# Interface edits to a minibinder against lysyl oxidase

An arginine flanked by two aspartates marks a highly charged loop on the target, lysyl oxidase from Actinomycetes. A 92-residue helical minibinder was modeled against this loop and the neighboring strands. All structures and changes in binding described here were computed from predicted interfaces, and none was measured.

Target sequence: MRSLPAEDVHVRPADGGLELRFTAALANAGDGPLVLMPDEAGDCPEGQRHASQLVHRDVDGDDSFDPDRDTATRRFPAGCMVFHPDHDHWHFDASAGYALTRPGESRPVSATEKVSFCMRDNRRLEGERWADASEHYGDCERDTVQGVTPGFADIYDADLPGQALKLPDDLEDGVYCLELTADPEGLIRETDDEDNSSVVAVELAGQEASRQSGNDECG

Starting binder: MSEAYELLKAIINAFKAGDVDRLIELRRQLLDKYGGNVDAAMAFMDEVAAVYKKLEASGDSELLKGAEDFNMEYMKHNFGQFFKKEAKKRNQ

This is the structural model for those sequences.
């Protein structure tokens, strides 16, 4: 799983200041599904349950995920899930994290951690590799099993709660680095060494933000 | 023995044998039993899952020996996805 580069980047007034808003996507370009479910093991805060990741056995060496045939799984601990009674489904507690930094610096000017989502097959990835991919996860309200199929991403629109970073008062105009990270606590087992983060360069000028076409300043 | 228990036994035995074709057949048979009604078939799978939970809690089932990689909730999810896909085909 990795976070795709931020889209729809803009500044909006918020409660006595400004916030930077953006669309995020958690994509699975790997060979197997991400599969999560709540269970009763382990230690989580009140109102939460342990999350288990289910990892499919590669019984035939075929590279392709086939949900009708690939049914044997192993469980791994993956942190916690939170049930939202008002939404009637479970969220994975540490699905994503966001940070805005000055180029060349390591301390963010704004950050949020532990943005939570219910994982689902929202949009197919582009390209011929994924043209025949079929969705298998998407009923967060009635199914405790959630996930992202190879060839899909889960999309979080810029106008959703949590899709923002509060900007400090009197932040200087200039170029900033917006980093989006999937699974920032490293709770998900992956078969690839792929970086789970993306970075875009964003020019901030007062109440205006624009995503730059390159990100050389952000490393 | 209950119909839910008999289906659970068939599922677990097919799982332990690696008999994927049998698992697919069991999914189709259950949907057909309910005339293609996905909600009714899934309500029965809820009964199957309840039987599994009691069997697992007893700690004393020969059936569960060799089924350590079996996950009842994931199997129920797979049945549900199969049912939705199959019902769409039949409504075309």
């Amino acid at each position: 799983m990795r976070s795709l580069p931020a889209e729809d980047v803009h500044v909006r007034p918020a409660d006595g200041g400004l916030e930077l808003r953006f669309t995020a996507a958690l994509a699975n370009a790997g060979d197997g599904p991400l599969v999560l479910m709540p269970d009763e093991a382990g230690d989580c805060p009140e109102g939460q349950r342990h999350a288990s990741q289910l990892v499919h056995r590669d019984v035939d060496g075929d590279d392709s995920f086939d949900p009708d045939r690939d049914t044997a799984t192993r469980r791994f601990p993956a942190g916690c899930m939170v049930f939202h009674p008002d939404h009637d489904h479970w969220h994975f507690d540490a699905s994503a994290g966001y940070a805005l930094t000055r180029p060349g610096e390591s301390r963010p000017v704004s950050a949020t951690e532990k943005v939570s989502f219910c994982m689902r097959d929202n949009r197919r990835l582009e390209g011929e590799r994924w043209a025949d991919a079929s969705e298998h996860y998407g009923d967060c309200e009635r199914d405790t099993v959630q996930g992202v199929t190879p060839g899909f991403a889960d999309i979080y629109d810029a106008d959703l709660p949590g899709q923002a970073l509060k900007l400090p008062d009197d932040l200087e105009d200039g170029v900033y680095c917006l980093e989006l990270t999937a699974d920032p606590e490293g709770l998900i087992r992956e078969t690839d060494d792929e970086d789970n983060s993306s970075v875009v360069a964003v020019e901030l000028a007062g109440q205006e933000a624009s995503r730059q076409s390159g990100n050389d300043e952000c490393g | 023995m209950s119909e839910a228990y008999e289906l659970l036994k068939a599922i677990i035995n097919a799982f332990k044998a690696g008999d994927v074709d049998r698992l697919i057949e069991l999914r189709r048979q259950l949907l057909d039993k309910y005339g293609g009604n996905v909600d009714a078939a899934m309500a029965f799978m809820d009964e199957v899952a309840a039987v599994y939970k009691k069997l697992e809690a007893s700690g004393d089932s020969e059936l569960l020996k060799g089924a350590e990689d079996f996950n009842m909730e994931y199997m129920k999810h797979n049945f549900g996805q199969f049912f939705k896909k199959e019902a769409k085909k039949r409504n075309q």

Each mutant was made from the reference, meaning the best design so far, initially the starting binder. Edits always refer to binder residues.

## 1. V20F and Q81H

V20 in helix 2 lay against target R69, and Q81 in helix 4 against target H136. Modeling suggested that these edits greatly loosened binding relative to the reference. No reliable pose emerged, so crowding by the new rings remained only a possibility.

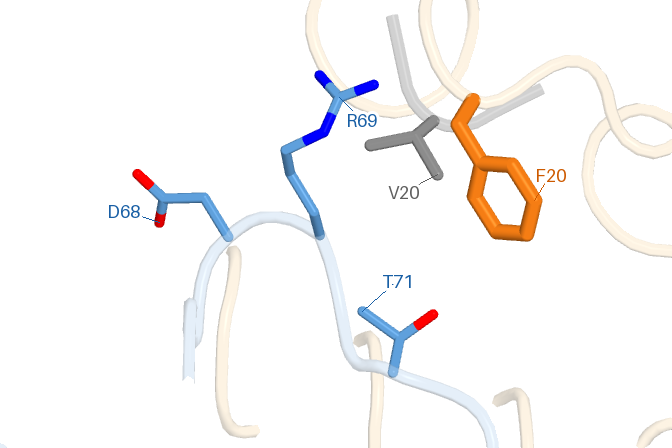
V20F on the earlier pose near target D68, R69 and T71, with the old side chain gray, the new orange and target residues blue. Each close-up shows one of several predicted models, with close polar atoms joined by dashes; the text follows the consensus of the predictions, so the two can differ.

## 2. D21Q and H77T

D21 in helix 2 formed a salt bridge with target R69. H77 in helix 4 touched target H136, Y137 and V145 and hydrogen-bonded to D143. For this pair, predicted binding was lower. The pose was uncertain, but losing either the charge or the ring could have contributed.

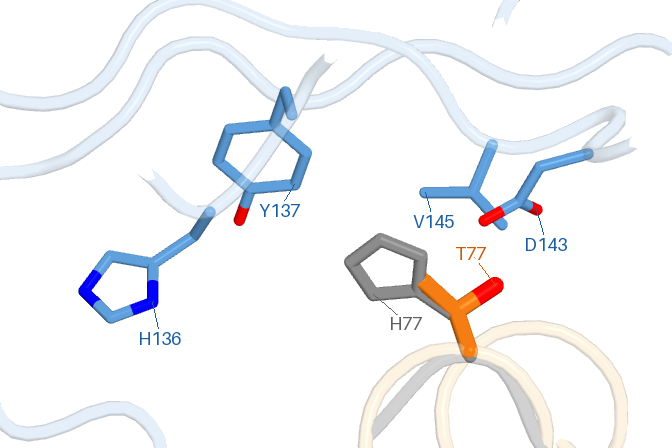
H77T on the earlier pose, near target H136, Y137, D143 and V145.

## 3. I24E, D69A, Q81M and K85N

I24 in helix 2 grazed target D68 and R69, and Q81 met target H136. Loop residue D69 and helix 4 residue K85 formed salt bridges with target R57 and D68, respectively. With these edits, computed binding suffered. No dependable contacts emerged, although removing two charge pairs offered a plausible cause.

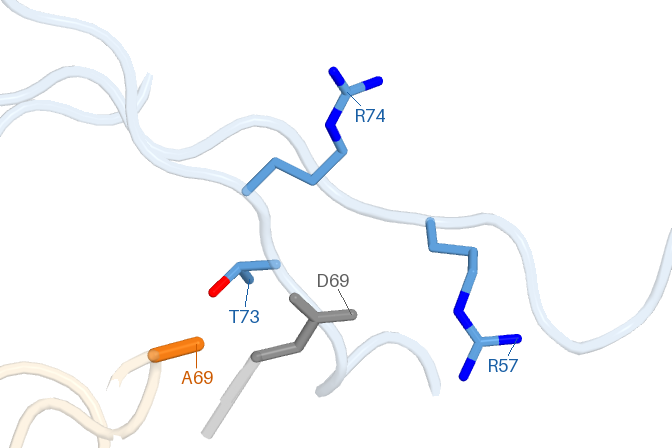
D69A beside target R57, T73 and R74.

## 4. V20I and D69E

V20 touched target R69, while D69 paired with target R57. The model suggested that adding one carbon to each side chain loosened binding sharply. The binder could not be placed reliably, and the contacts did not explain so large a loss from conservative edits.

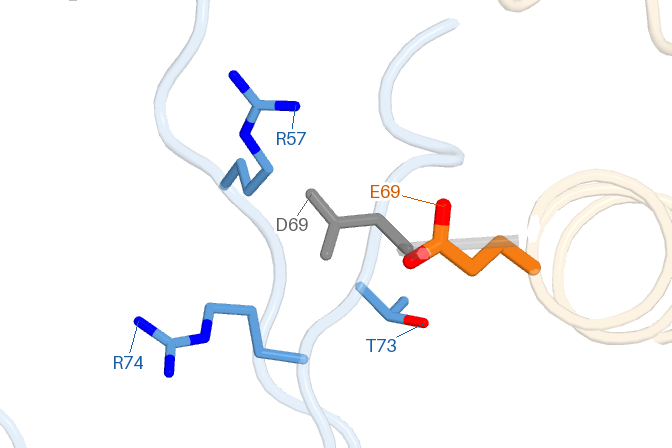
D69E on the earlier pose, near target R57, T73 and R74.

## 5. V20D, I24Y, N71K and Y74F

V20 and I24 bordered target R69, and loop residue N71 brushed target M37, L54, T73 and R75. Y74 in helix 4 nestled among target V35, L54, T73 and V145, hydrogen-bonding to H56 and Y137. For this set, predicted binding was much lower, with no settled pose. Phenylalanine lacks the hydrogen-bonding hydroxyl, and lysine may have repelled target R75, but neither effect was isolated.

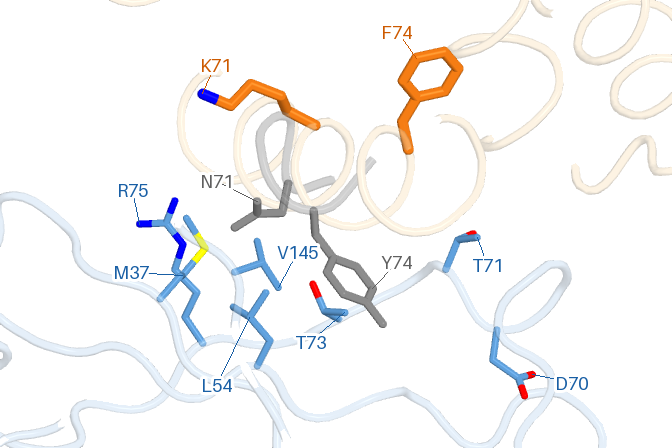
Y74F and N71K on the earlier pose, near target M37, L54, T73, R75 and V145.

## 6. I24K and N71D

I24 made only glancing contact with target D68 and R69, as did N71 around target R75. With these edits, modeled binding was essentially unaffected, and the reference was kept. K24 gained a salt bridge to target D68, and D71 another to target R75. However, binder D21 and K85 lost their bridges and R27 its hydrogen bond, which may have offset the gains.

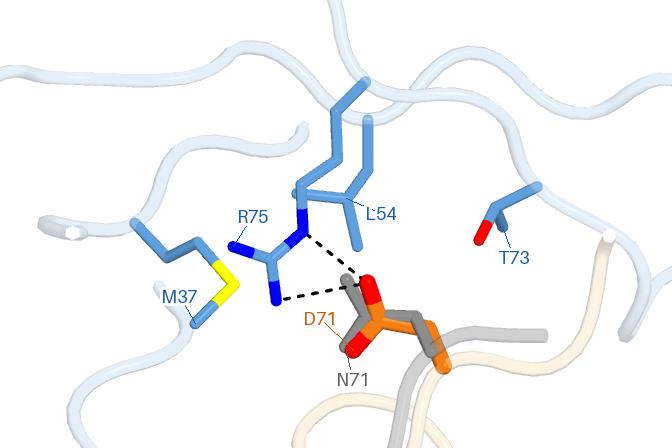
N71D beside target M37, L54, T73 and R75.

## 7. F15N and H77L

F15 in helix 1 rested on target A72, and H77 hydrogen-bonded to target D143 beside Y137. Modeling suggested that the pair greatly loosened binding, and it gave no trustworthy pose. Asparagine may have been too small and polar for the alanine contact, while leucine offered neither a ring nor a polar group.

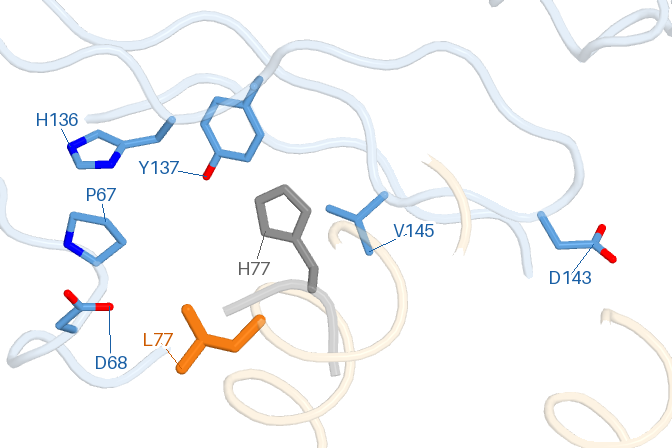
H77L beside target H136, Y137, D143 and V145.

## 8. R27E and N71Y

R27 in helix 2 hydrogen-bonded to the backbone of target D68, and N71 sat lightly against the target strands. For these edits, predicted binding was far lower. The pose was unresolved, but glutamate cannot replace arginine as a donor and may have been repelled by the loop's aspartates. Tyrosine may also have been too bulky.

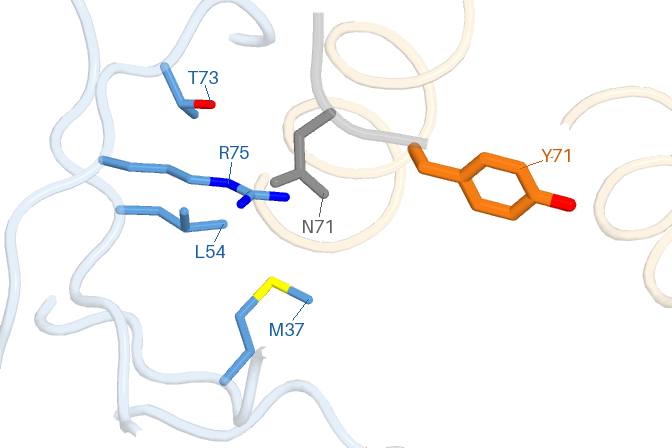
N71Y on the earlier pose, near target M37, L54, T73 and R75.

## 9. A57K and H77Y

A57 in helix 3 had no persistent target contact, whereas H77 met target H136, Y137, D143 and V145. With this pair, computed binding improved, and the mutant became the reference.

Y77 lay against target Y137 and V145 and hydrogen-bonded to the G138 backbone. Binder M75 reached target T71 and Q81 bonded to the target H136 backbone, although K84 lost its bridge to target D139. Since K57 made no lasting contact, the tyrosine seemed the likelier contributor, but it was not tested alone.

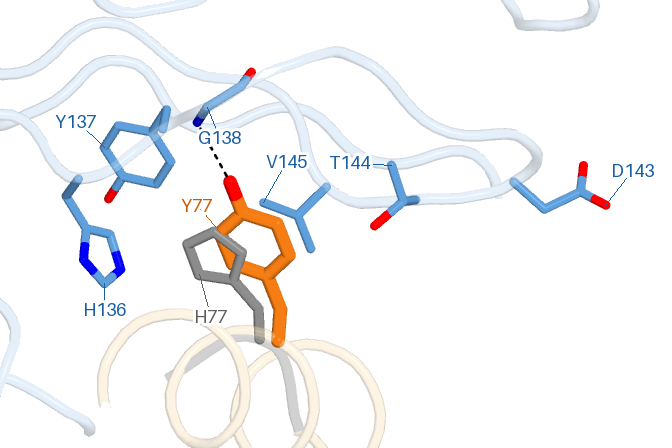
H77Y beside target H136, Y137, G138, D143 and V145.

## 10. R27S, D69N, Y77F and Q81E

R27, Y77 and Q81 hydrogen-bonded to the target backbone at D68, G138 and H136, respectively. D69 bridged target R57 and R74. The model suggested that these edits loosened binding severely, leaving the pose in doubt. Removing two charges and the tyrosine hydroxyl probably disrupted several polar contacts at once.

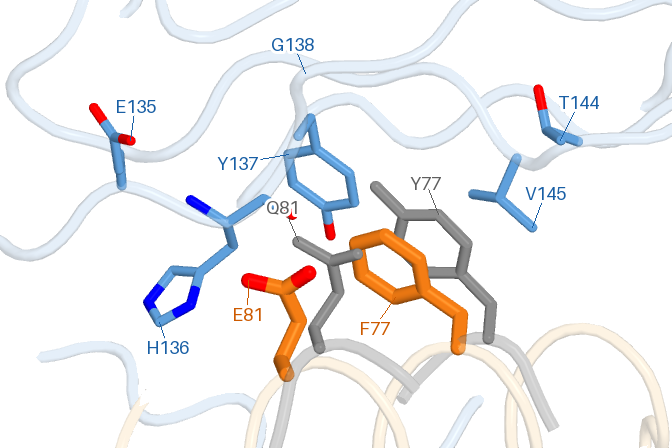
Y77F and Q81E beside target H136, Y137, G138 and V145.

## 11. V20S, D21E, D69W and E73D

V20 and D21 engaged target R69, D69 bridged target R57 and R74, and E73 in helix 4 touched target M37. For this set, predicted binding was higher, and all four edits were carried forward.

S20 hydrogen-bonded to target R69, while E21 and D73 preserved their predecessors' contacts. W69 spread across target R57, A72, T73 and R74, retaining a backbone hydrogen bond to T73, and binder F82 gained contact with target D68. An indole can lie favorably against arginine side chains, which may have compensated for the two lost salt bridges.

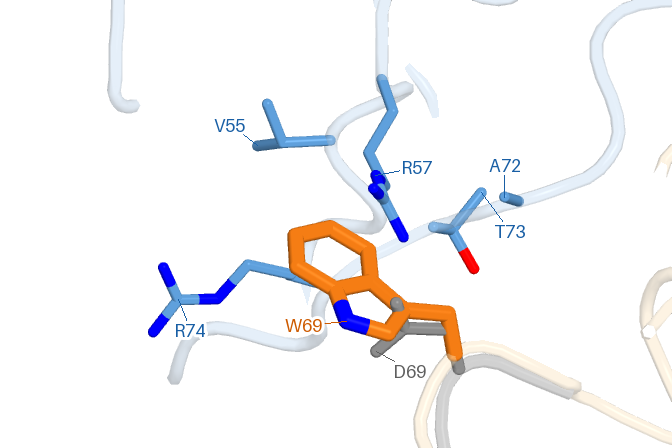
D69W beside target V55, R57, A72, T73 and R74.

## 12. E21Y, D73E, Y77R and Q81E

E21 paired with target R69, D73 touched target M37, and Y77 and Q81 engaged the target around H136 to G138. With these edits, modeled binding suffered heavily. No credible pose remained. Loss of the acid at 21 or the ring at 77 could have been responsible, as in mutant 2.

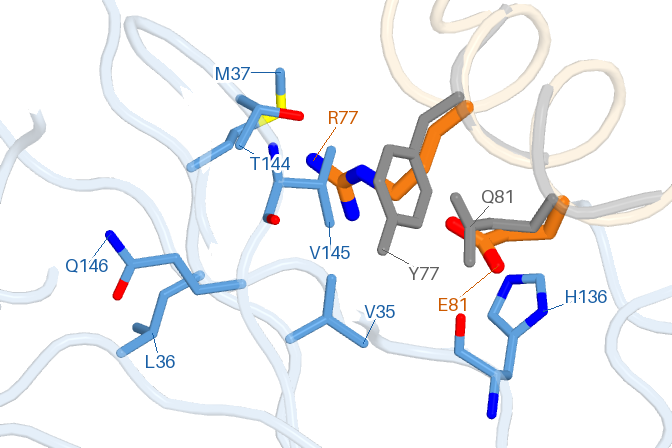
Y77R and Q81E on the earlier pose, near target M37, H136 and V145.

## 13. F15I and N71D

F15 lay on target T71 and A72, and N71 skimmed target M37, L54, T73 and R75. The modeled complex suggested that these edits greatly tightened binding, and the mutant became the reference.

I15 kept both contacts and added a backbone hydrogen bond to target R57. D71 settled against target L54 and, along with binder D73, formed salt bridges to target R75, although S20 lost its hydrogen bond. Two acids sharing one arginine plausibly helped. Yet N71D had brought no net gain in mutant 6, so the accompanying edits probably mattered.

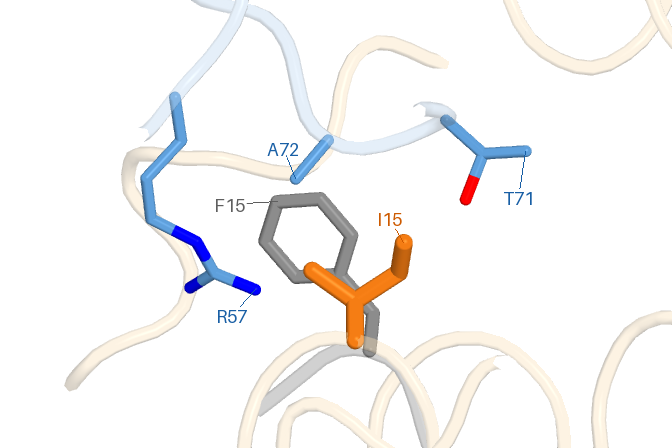
F15I near target R57, T71 and A72, with the old binder laid onto the new pose.

## 14. E21V and R27L

E21 formed a salt bridge with target R69, and R27 bonded to the backbone of target D68. For this pair, predicted binding was much lower. The pose was unreliable, but neither nonpolar replacement could supply those interactions, suggesting that the loop needed polar partners here.

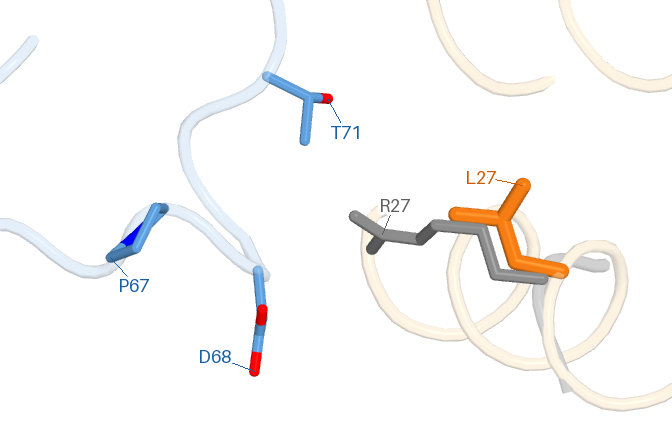
R27L on the earlier pose, near target P67, D68 and T71.

## 15. E21D, F70I, D71E and Y77E

E21 and D71 paired with target R69 and R75, respectively. Loop residue F70 grazed target T73, and Y77 rested on target V145. With these edits, computed binding suffered greatly, and no clear pose emerged. Aspartate had served at 21 before, so a charge beside the target valine or an altered fit of the binder loop seemed likelier causes.

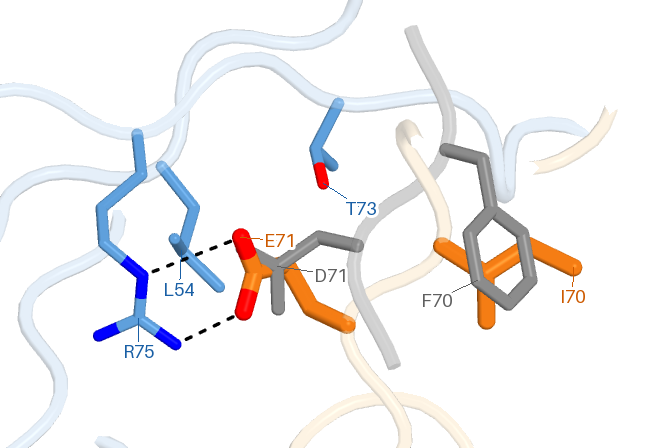
D71E and F70I beside target L54, T73 and R75.

## 16. W69D and F82H

W69 covered target R57, A72, T73 and R74, while F82 in helix 4 touched target D68. The modeled complex suggested that the pair greatly loosened binding.

D69 regained its bridges to target R57 and R74 but covered less of the strand, and H82 scarcely reached target D68. Binder I15 also lost its hydrogen bond. Together with mutant 11, this suggested that broad packing at 69 outweighed charge pairing, although F82H may have shared the cost.

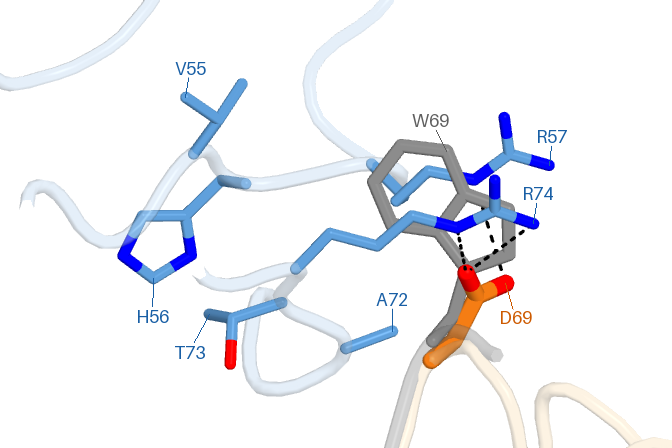
W69D beside target R57, A72, T73 and R74.

## 17. S20D, F70W, Y74D and F82L

S20 met target R69, F70 brushed target T73, and F82 touched target D68. Y74 sat among target M37, L54, T71 and T73, hydrogen-bonded to H56. For this set, predicted binding was far lower, without a dependable pose. Placing a short acid in the tyrosine's partly nonpolar pocket was one plausible cause.

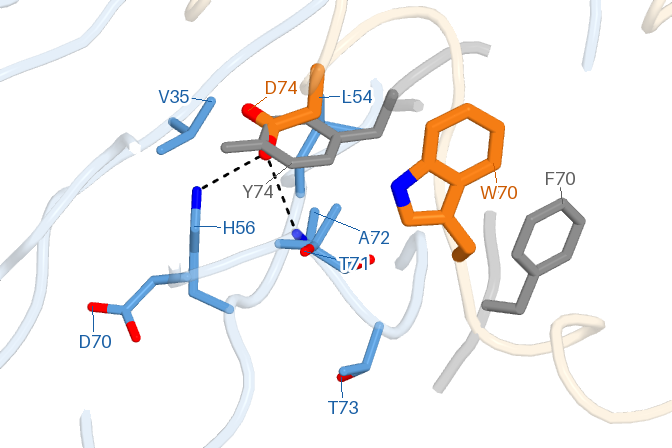
Y74D and F70W beside target V35, L54, H56, T71 and T73.

## The final design and what the target favored

Mutant 13 was the best design, with predicted binding far above that of the start. It carried F15I, V20S, D21E, A57K, D69W, N71D, E73D and H77Y.

Final binder: MSEAYELLKAIINAIKAGDSERLIELRRQLLDKYGGNVDAAMAFMDEVAAVYKKLEKSGDSELLKGAEWFDMDYMKYNFGQFFKKEAKKRNQ

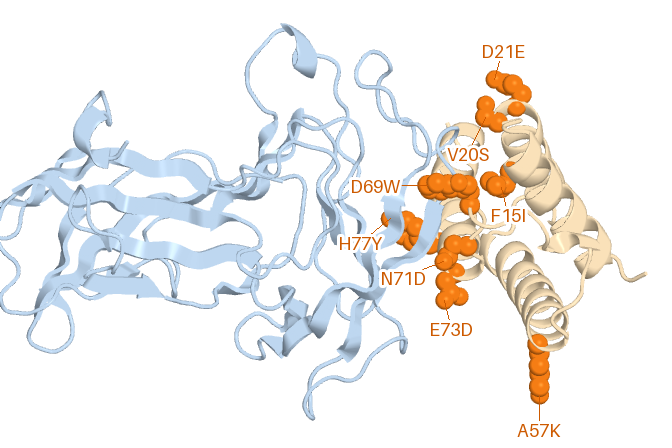
The final complex, with the target pale blue, the binder pale orange and side chains that differ from the start as orange spheres.

Because edits always came in groups, preferences at single positions remained inferences. The predictions favored aromatic binder residues at the center: Y74 beside target L54 and H56, W69 across target R57 and R74, and Y77 on target V145. Around them, they favored aspartates at 71 and 73 for target R75, an acid at 21 for target R69, and a nonpolar residue at 15 for target T71 and A72. Binder R27, F82 and K85 engaged target D68.

The predictions disfavored mutants that replaced R27 or Y74, removed the acid at 21, or put a nonaromatic residue at 77. Extra salt bridges did not ensure better modeled binding when they displaced existing bridges or came at the expense of broad packing.